# Nanobody substitutions against a papain-family protease domain

The target is the papain C-terminal domain of a peptidase C1A family protein from Autobranchia, a group of bivalve molluscs; the sequence shown may be one domain of a longer protein. Papain-family enzymes are typically proteases that cut with a catalytic cysteine. The binder is a nanobody, a single antibody domain that contacts its target mainly through three loops, CDR1 to CDR3.

Every structure and every effect on binding described here comes from computation, not from an experiment. Residues are numbered sequentially along each chain.

Target sequence: MHDCCAKTPIASNHIFQCVLDIGGLCSTGDYPRSTSVCKNSTCQAVATVNGGKQVPTGDETAMKAAVYTTPVFALVDASHPSFQLYRAGTYIEPRCSSSMLDHALQVVGYGSASGVDYWICKNSWGVNWGMQGYIYIARNKGNMCGIASFTLYHV

Starting nanobody: EVQLVESGGGLVQPGGSLRLSCAASGFTYRIIIMAWFRQAPGKEREFVAESMRGGEPDYGASVVGRFTMSRDDSKNTVYLQMNSLRAEDTAVYYCAALAISPGGVGEVYWGQGTLVTVSS

Predicted complex (target, then binder):
Amino acid sequence: MHDCCAKTPIASNHIFQCVLDIGGLCSTGDYPRSTSVCKNSTCQAVATVNGGKQVPTGDETAMKAAVYTTPVFALVDASHPSFQLYRAGTYIEPRCSSSMLDHALQVVGYGSASGVDYWICKNSWGVNWGMQGYIYIARNKGNMCGIASFTLYHV
Amino acid sequence: EVQLVESGGGLVQPGGSLRLSCAASGFTYRIIIMAWFRQAPGKEREFVAESMRGGEPDYGASVVGRFTMSRDDSKNTVYLQMNSLRAEDTAVYYCAALAISPGGVGEVYWGQGTLVTVSS
């Protein structure tokens, strides 16, 4: 919805409703009113009349351009203990998968500090986790944890 | 075969309680988010609750404080405990899942719904 797709943190938005409002995903139990029906069980409606878009897989340059204009939902590999125990700094996990995604973050910005590029991401585990509910994930470091592997944003 | 199956709907008096269940089966995909939606006669589908793995549930404004979502990972099942029911809670309640396929494609799955009627 408009609130979850504005520049507000993920914790103030209903994530599932925002994913539905953005569009571009296949649906099995809900016949879409648009032409976005996935005929061959492949999601062929990655772009819809609602303006939902995805960044090309792994393309962090395109992701930076999208994040500049609007928050971006991103799926990540958050399966490693280092993610659950994250407290501060730029998250780099050498064992992260760029394809075995299990968790959603809202990417709300990006930055650079001391030669290290990062994504500013809002998690859904409350303000006592990480940096007041936020995590910095390494940017331009080989699609860290699959941050650019599956994305959705409103144009 | 991928399925979401809701149960637990029925007729209840105002002020009463019901517990809905949604069992997920046949998923070879990783389920990222489970959610409850409802649709009252003549109205648009309304967000009720959602839960991400490892996260705390989030609720729609019309149900916060009265409904509680929980999950039993051993049964691959989520629940919606509905207390202090009102006539305006009458709706078909749908379970939904956001999952990601092995090819990295996100998909939304819906159950067929379970009817809840709150009436004196």

## The starting design and how it sits

The modelled nanobody centres on a short target helix containing I15, F16, V19 and L20. Apolar binder residues surround F16: I33 and A35 from CDR1, F37 from the framework, and A96, L98 and V108 from CDR3. In CDR2, the E50 side chain hydrogen-bonds to the backbone of target I15 and F16, while D58 hydrogen-bonds to target H14. At one edge, binder R30 forms a salt bridge with target D102. At another, I100 packs against target L75, L101 and F150.

Each variant below is compared with the parent sequence, meaning the best-ranked design at that point.

## R30F + G106A

The variant R30F + G106A ranks worse than the parent sequence, which is retained. R30 in CDR1 holds target D102 by packing and a salt bridge; G106 in CDR3 lies lightly against target L25, C26 and F150. The model does not settle the placement of F30 or A106, so their new contacts are unknown. One likely factor is charge, since phenylalanine cannot form a salt bridge with D102. The share due to G106A cannot be separated.

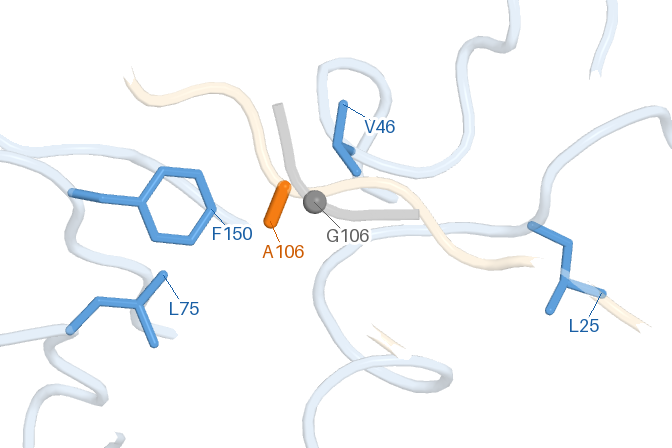
Close-up of G106A, with the old side chain in gray, the new one in orange and target residues L25, V46, L75 and F150 in blue. In every panel, a dashed line is a polar contact in that particular model; some don't hold up in repeat predictions, and the text doesn't count them.

## A97W + L98Y

Combining A97W with L98Y is expected to reduce affinity, and neither substitution is kept. Both sit in CDR3. A97 only grazes target F16, whereas L98 packs against F16 and V19. Neither new aromatic side chain has a dependable predicted position. Two large rings replacing smaller apolar groups may be hard to accommodate here, but the pair does not show which one matters more.

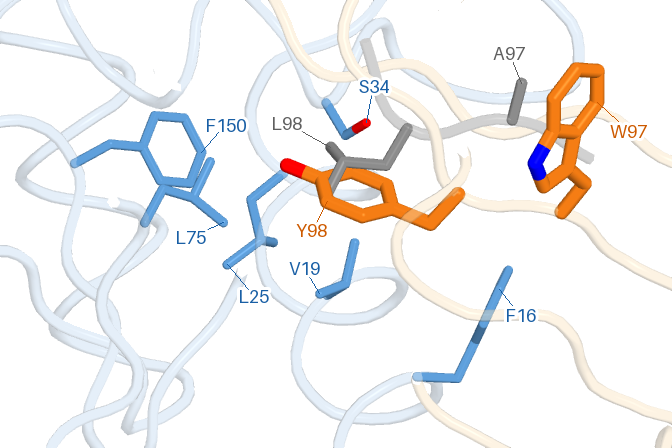
Close-up of A97W and L98Y near target residues F16, V19, L25 and F150.

## I33L + G54N

The variant I33L + G54N ranks better than its parent, and both substitutions are carried forward. In CDR1, L33 keeps the packing of I33 on target I15 and F16. In CDR2, G54 gives up a backbone hydrogen bond to target W125, and N54 makes only slight contact with M100.

The whole pose also shifts. Binder R45 now packs on and hydrogen-bonds to target Y31, and M52 reaches D102, while R30 and I32 lose their contacts with D102. The new polar contact at Y31 may help offset the lost salt bridge, though the contacts do not assign the gain to either substitution.

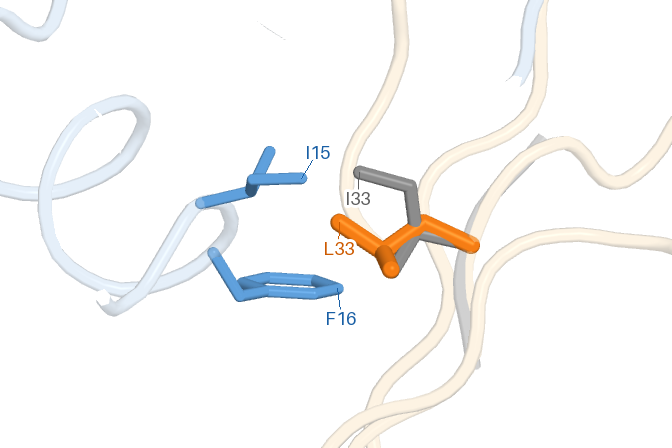
Close-up of I33L beside target residues I15 and F16, with the old binder laid onto the new pose.

## E50Y + D58N

With E50Y + D58N, the predicted ranking is far worse, and the parent sequence stands. Both CDR2 positions are acidic in the parent. The E50 side chain bonds to the backbone of target I15 and F16 and packs on H14 and I15; D58 bonds to H14. The model gives no reliable placement for Y50 or N58. Tyrosine is bulkier than glutamate and lacks its charge, so it probably cannot replace the E50 contacts. How much N58 contributes is unresolved.

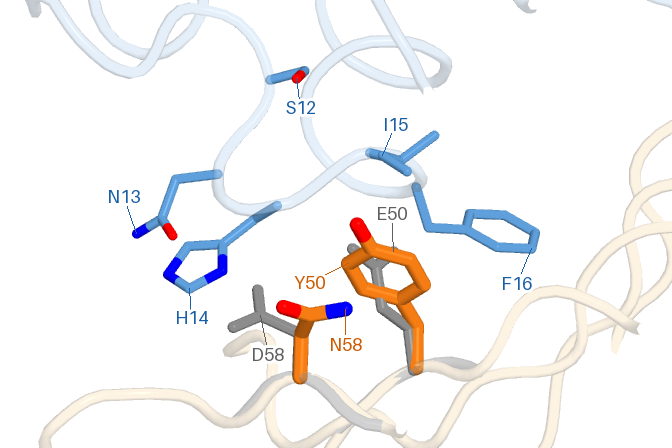
Close-up of E50Y and D58N near target residues H14, I15 and F16, with the variant laid onto the earlier design's pose.

## L33F + I100L

The variant L33F + I100L is expected to reduce affinity strongly and is not adopted. F33 in CDR1 still packs on target I15 and F16 and adds L75, while L100 in CDR3 keeps the contact of I100 with F150. A backbone hydrogen bond from binder G104 to target Q54 disappears. More packing at position 33 therefore does not bring a better rank; the larger aromatic ring may crowd its surroundings. This pair alone does not isolate either substitution.

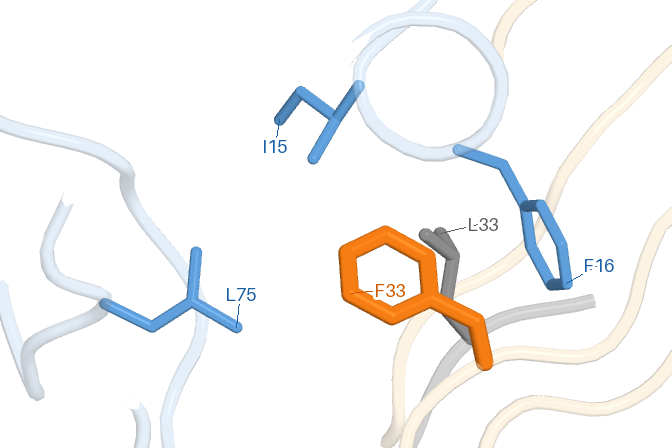
Close-up of L33F with target residues I15, F16 and L75.

## L33I + G106I

L33I + G106I ranks far worse than the parent sequence, which remains in place. I33 repeats leucine's contacts with target I15 and F16. The larger change is in CDR3: the backbone of G106 had bonded to target Q54, whereas I106 packs on Q54, F150 and L152. The pose moves, and neighbouring V108 loses its backbone hydrogen bonds with target C26 and T28, along with its packing on S27. A plausible reading is that a bulky side chain at this glycine displaces the loop.

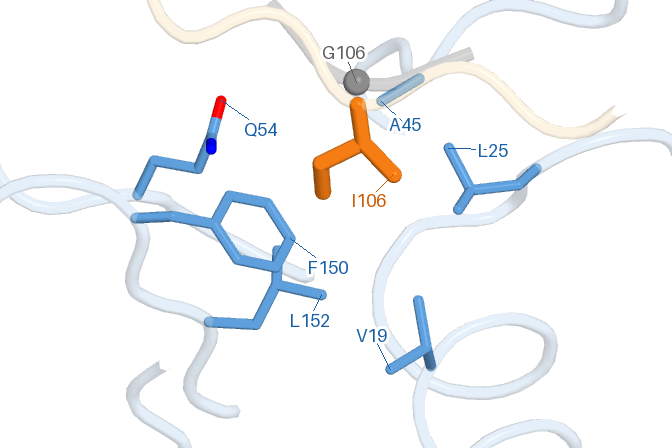
Close-up of G106I with target residues Q54, F150 and L152.

## E50T + Y109S

The variant E50T + Y109S also ranks far worse, so the parent sequence is unchanged. E50 holds the target helix through its side-chain bonds to the backbone of I15 and F16. Y109, late in CDR3, packs on target T28. The positions of T50 and S109 are both uncertain in the model. Threonine is shorter than glutamate and uncharged, and serine has no ring, so both original interactions are probably weakened. Their separate costs remain unknown.

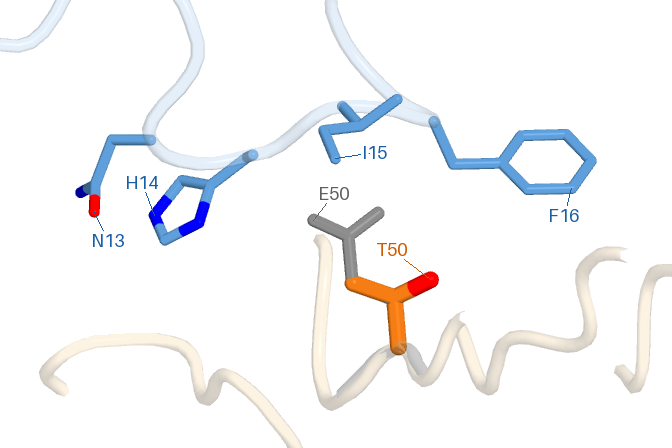
Close-up of E50T near target residues H14, I15 and F16, with the variant laid onto the earlier design's pose.

## M52Y + D58Q

Pairing M52Y with D58Q is expected to reduce affinity by a large margin, and neither change is kept. In CDR2 of the parent, M52 packs on target I15 and D102, while D58 bonds to H14. No trustworthy position emerges for Y52 or Q58. Tyrosine's rigid ring may fit less easily than methionine's flexible chain, but the loss cannot be credited to M52Y alone.

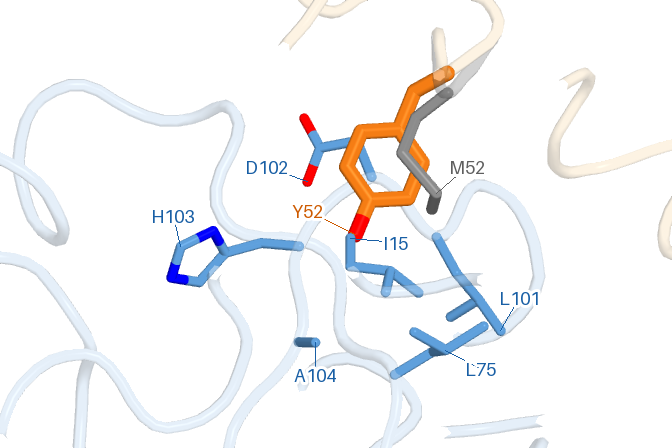
Close-up of M52Y near target residues I15, L101, D102 and H103, with the variant laid onto the earlier design's pose.

## D58L + I100M

D58L + I100M ranks far worse, leaving the parent sequence in place. D58 in CDR2 is hydrogen-bonded to target H14, and I100 in CDR3 packs on F150. The model is unsure where either replacement goes. Leucine places apolar bulk beside a polar stretch of the target, which may be unfavourable. M100 remains apolar, yet its effect cannot be judged apart from L58.

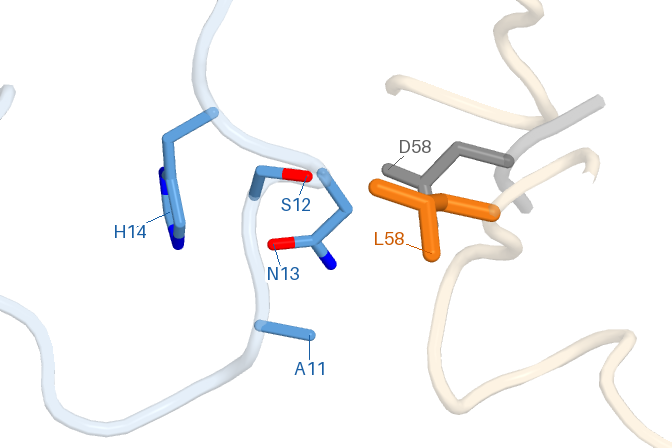
Close-up of D58L near target residues S12, N13 and H14.

## I100L + V105T

The variant I100L + V105T is expected to enhance affinity, and both substitutions enter the parent sequence. Each lies in CDR3. L100 retains the packing of I100 on target F150, and T105 touches T57 as well as Q54, though only lightly. These small changes do not explain the gain. They do inform the earlier L33F + I100L result: because I100L is acceptable here, L33F becomes the likelier source of that loss, unless the two substitutions interfere with each other.

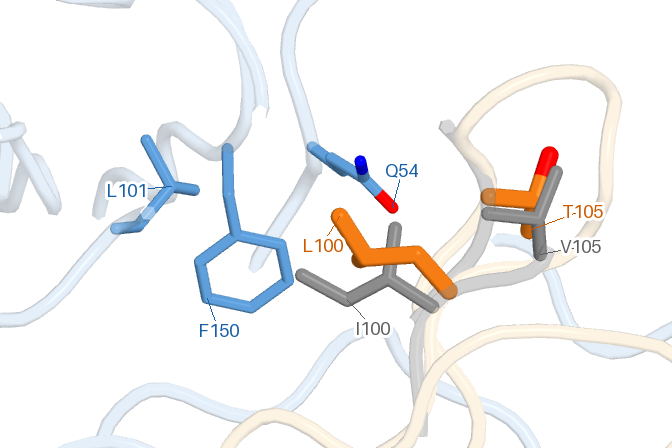
Close-up of I100L and V105T with target residues Q54, L101 and F150.

## L33I + E107L

L33I + E107L ranks worse than the parent sequence and is set aside. I33 again matches leucine's contacts with target I15 and F16. In CDR3, E107 skims target L25, C26 and C43, whereas L107 packs on A45.

The pose shifts with it. G106 and V108 gain backbone hydrogen bonds with target V46 and Q44, but V108 loses its bond with C26 and its packing on L25, and M52 leaves I15. The apolar L107 may draw the loop toward A45, at the expense of established contacts.

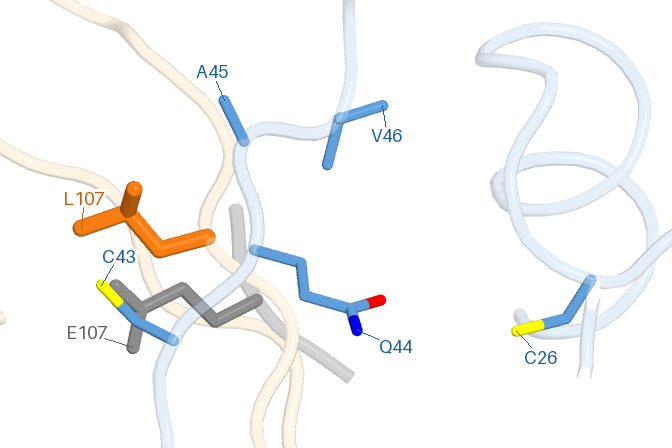
Close-up of E107L with target residues C26, C43, A45 and V46.

## I32P + D58G

The variant I32P + D58G ranks better, and both substitutions join the parent sequence. In CDR1, I32 only brushes target L75, while P32 packs on L75, L101 and D102. In CDR2, G58 loses D58's hydrogen bond to H14 and keeps just a slight contact with N13.

Nearby, binder Y29 gains packing on target S99 and M100, and R30 gains M100. Against this, M52 leaves I15 and G104 loses its backbone bond to Q54. The compact, apolar proline plausibly suits L75 and L101. At position 58, the result suggests that the bond to H14 is dispensable, at least in this combination.

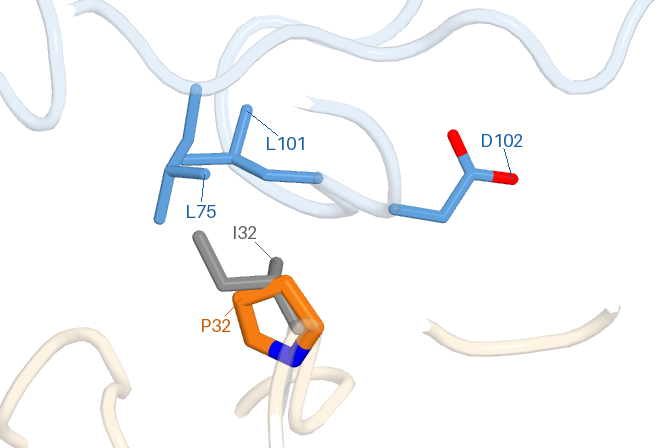
Close-up of I32P with target residues L75, L101 and D102, with the old binder laid onto the new pose.

## L98Q + Y109W

With L98Q + Y109W, affinity is expected to fall sharply, so the parent sequence is kept. L98 in CDR3 packs among target F16, V19 and F150, and Y109 packs on T28. Neither replacement is placed with confidence. Glutamine brings a polar group into apolar surroundings, a likely penalty. Tryptophan keeps an aromatic ring at 109, but its own effect is not isolated.

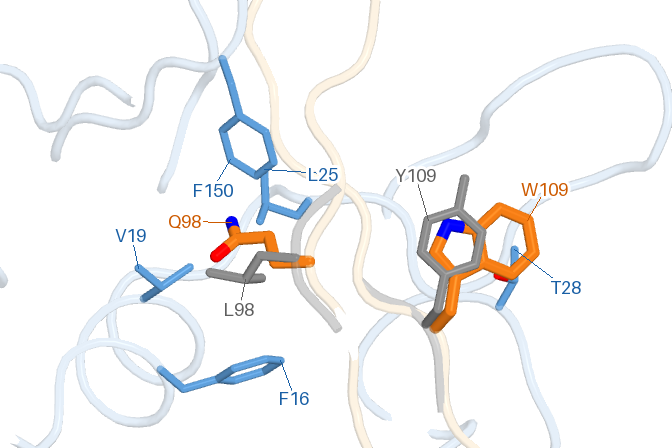
Close-up of L98Q and Y109W near target residues F16, V19, T28 and F150, with the variant laid onto the earlier design's pose.

## T28K + T105L

The variant T28K + T105L ranks level with the parent sequence, which is retained. Binder K28 in CDR1 touches target M100 as lightly as T28 does. L105 in CDR3 loses the faint contacts of T105 with Q54 and T57. Elsewhere, M52 gains packing on L75 and N54 on D102, while R53 loses its salt bridge with D102. These gains and losses may roughly cancel.

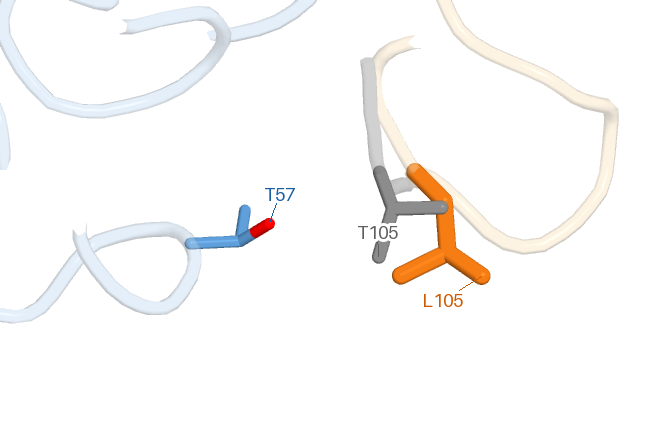
Close-up of T105L near target residue T57.

## Y59M + G106R

Y59M + G106R ranks far worse than the parent sequence, and neither substitution is adopted. In the parent, the backbone of Y59 in CDR2 bonds to target N13, and the backbone of G106 in CDR3 bonds to Q54. The predicted positions of M59 and R106 are unreliable. Arginine's long, charged side chain probably does not fit where glycine has none, though a contribution from Y59M cannot be excluded.

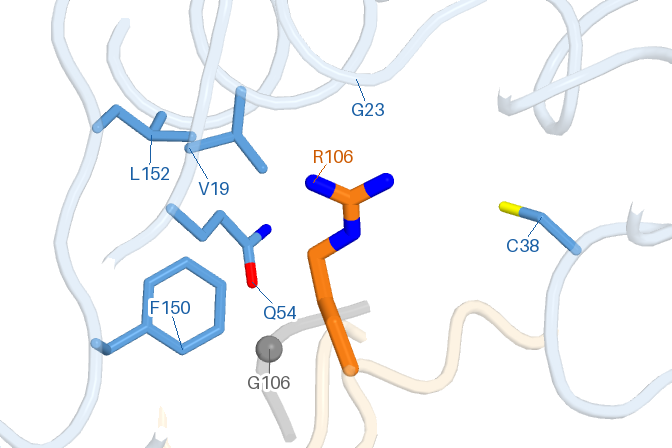
Close-up of G106R near target residues V19, Q54, F150 and L152.

## P32D + L98I

The variant P32D + L98I is expected to reduce affinity strongly, so P32 and L98 stay. P32 packs on target L75, L101 and D102; L98 packs on F16, V19 and F150. The model leaves both new side chains unsettled. D32 would bring a negative charge close to the like-charged D102, a probable source of repulsion. I98 is as apolar as leucine but shaped differently, and its share of the loss is unclear.

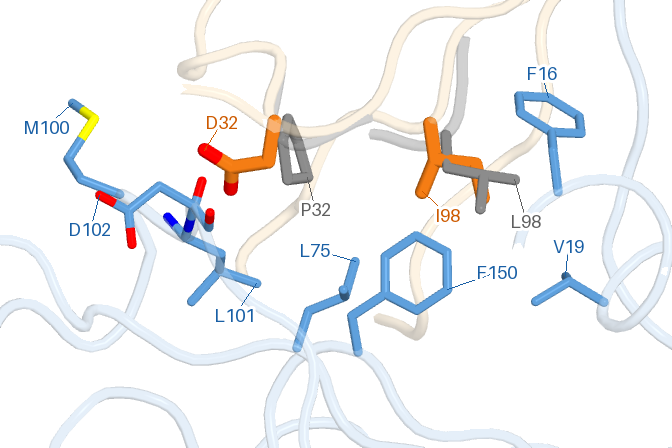
Close-up of P32D and L98I near target residues F16, V19, L101, D102 and F150, with the variant laid onto the earlier design's pose.

## T28M + L33M

T28M + L33M has a predicted rank no different from that of the parent sequence, which is kept. M28 loses the faint touch of T28 on target M100, while M33 still packs on I15 and F16. F47 gains Q17, M52 gains L75, and the N54 side chain bonds to the backbone of A78. In exchange, R53 loses its salt bridge with D102 and Y94 its packing on Y31. Methionine, flexible and apolar, appears to be a workable substitute for leucine at 33.

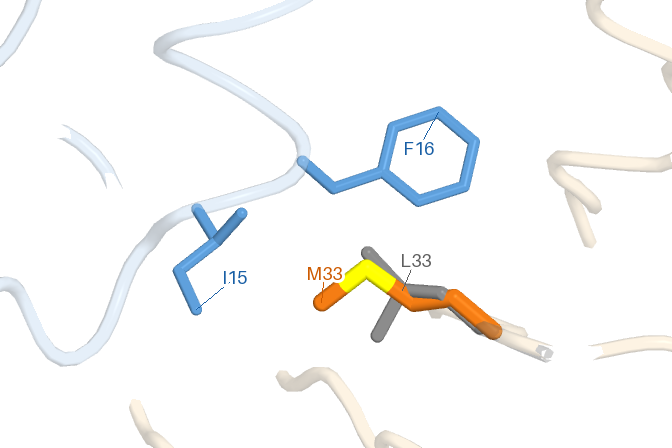
Close-up of L33M with target residues I15 and F16.

## The final design

The best-ranked design carries I32P, I33L, G54N, D58G, I100L and V105T. It ranks far better than the starting design, and its modelled interface is confident.

Final nanobody: EVQLVESGGGLVQPGGSLRLSCAASGFTYRIPLMAWFRQAPGKEREFVAESMRNGEPGYGASVVGRFTMSRDDSKNTVYLQMNSLRAEDTAVYYCAALALSPGGTGEVYWGQGTLVTVSS

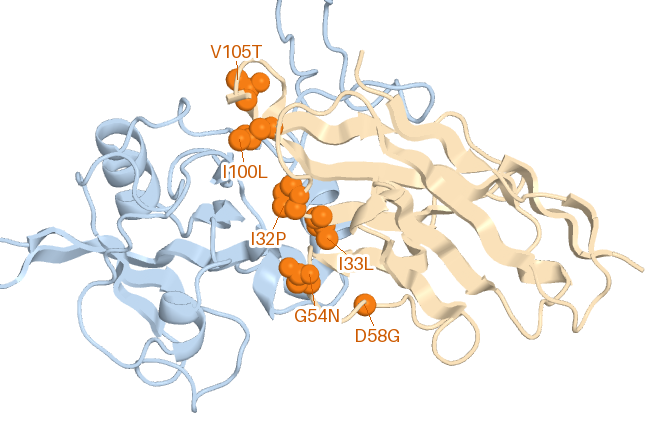
The whole final complex, with the target in pale blue, the binder in pale orange and the side chains that differ from the start shown as orange spheres.

## What this target wants from a binder

The predictions favor an apolar cluster around target F16. At binder position 33, leucine does best and methionine ranks level, while isoleucine and phenylalanine appear only in lower-ranked pairs. Position 98 favors leucine: tyrosine, glutamine and isoleucine all accompany losses, although never alone. A35, F37, A96 and V108 complete the cluster but are not themselves varied.

Around target L75, L101 and F150, the predictions favor compact apolar groups, with proline at 32 and leucine at 100. An acidic residue at 32, close to target D102, is best avoided. A positive charge facing D102 makes chemical sense, and R53 supplies one in the final model, yet two variants lose that salt bridge without dropping in rank.

In CDR2, glutamate at 50 looks valuable for its side-chain bonds to the helix backbone, since tyrosine and threonine both occur in much weaker pairs. Position 58 tolerates glycine, whereas asparagine, glutamine and leucine all appear in poor combinations.

Glycine at 106 is the safest choice: alanine, isoleucine and arginine each coincide with a loss, consistent with tight space. Positions 28 and 105 seem more forgiving. Because substitutions were paired throughout, these preferences are best read as guidance, with single changes needed to confirm them.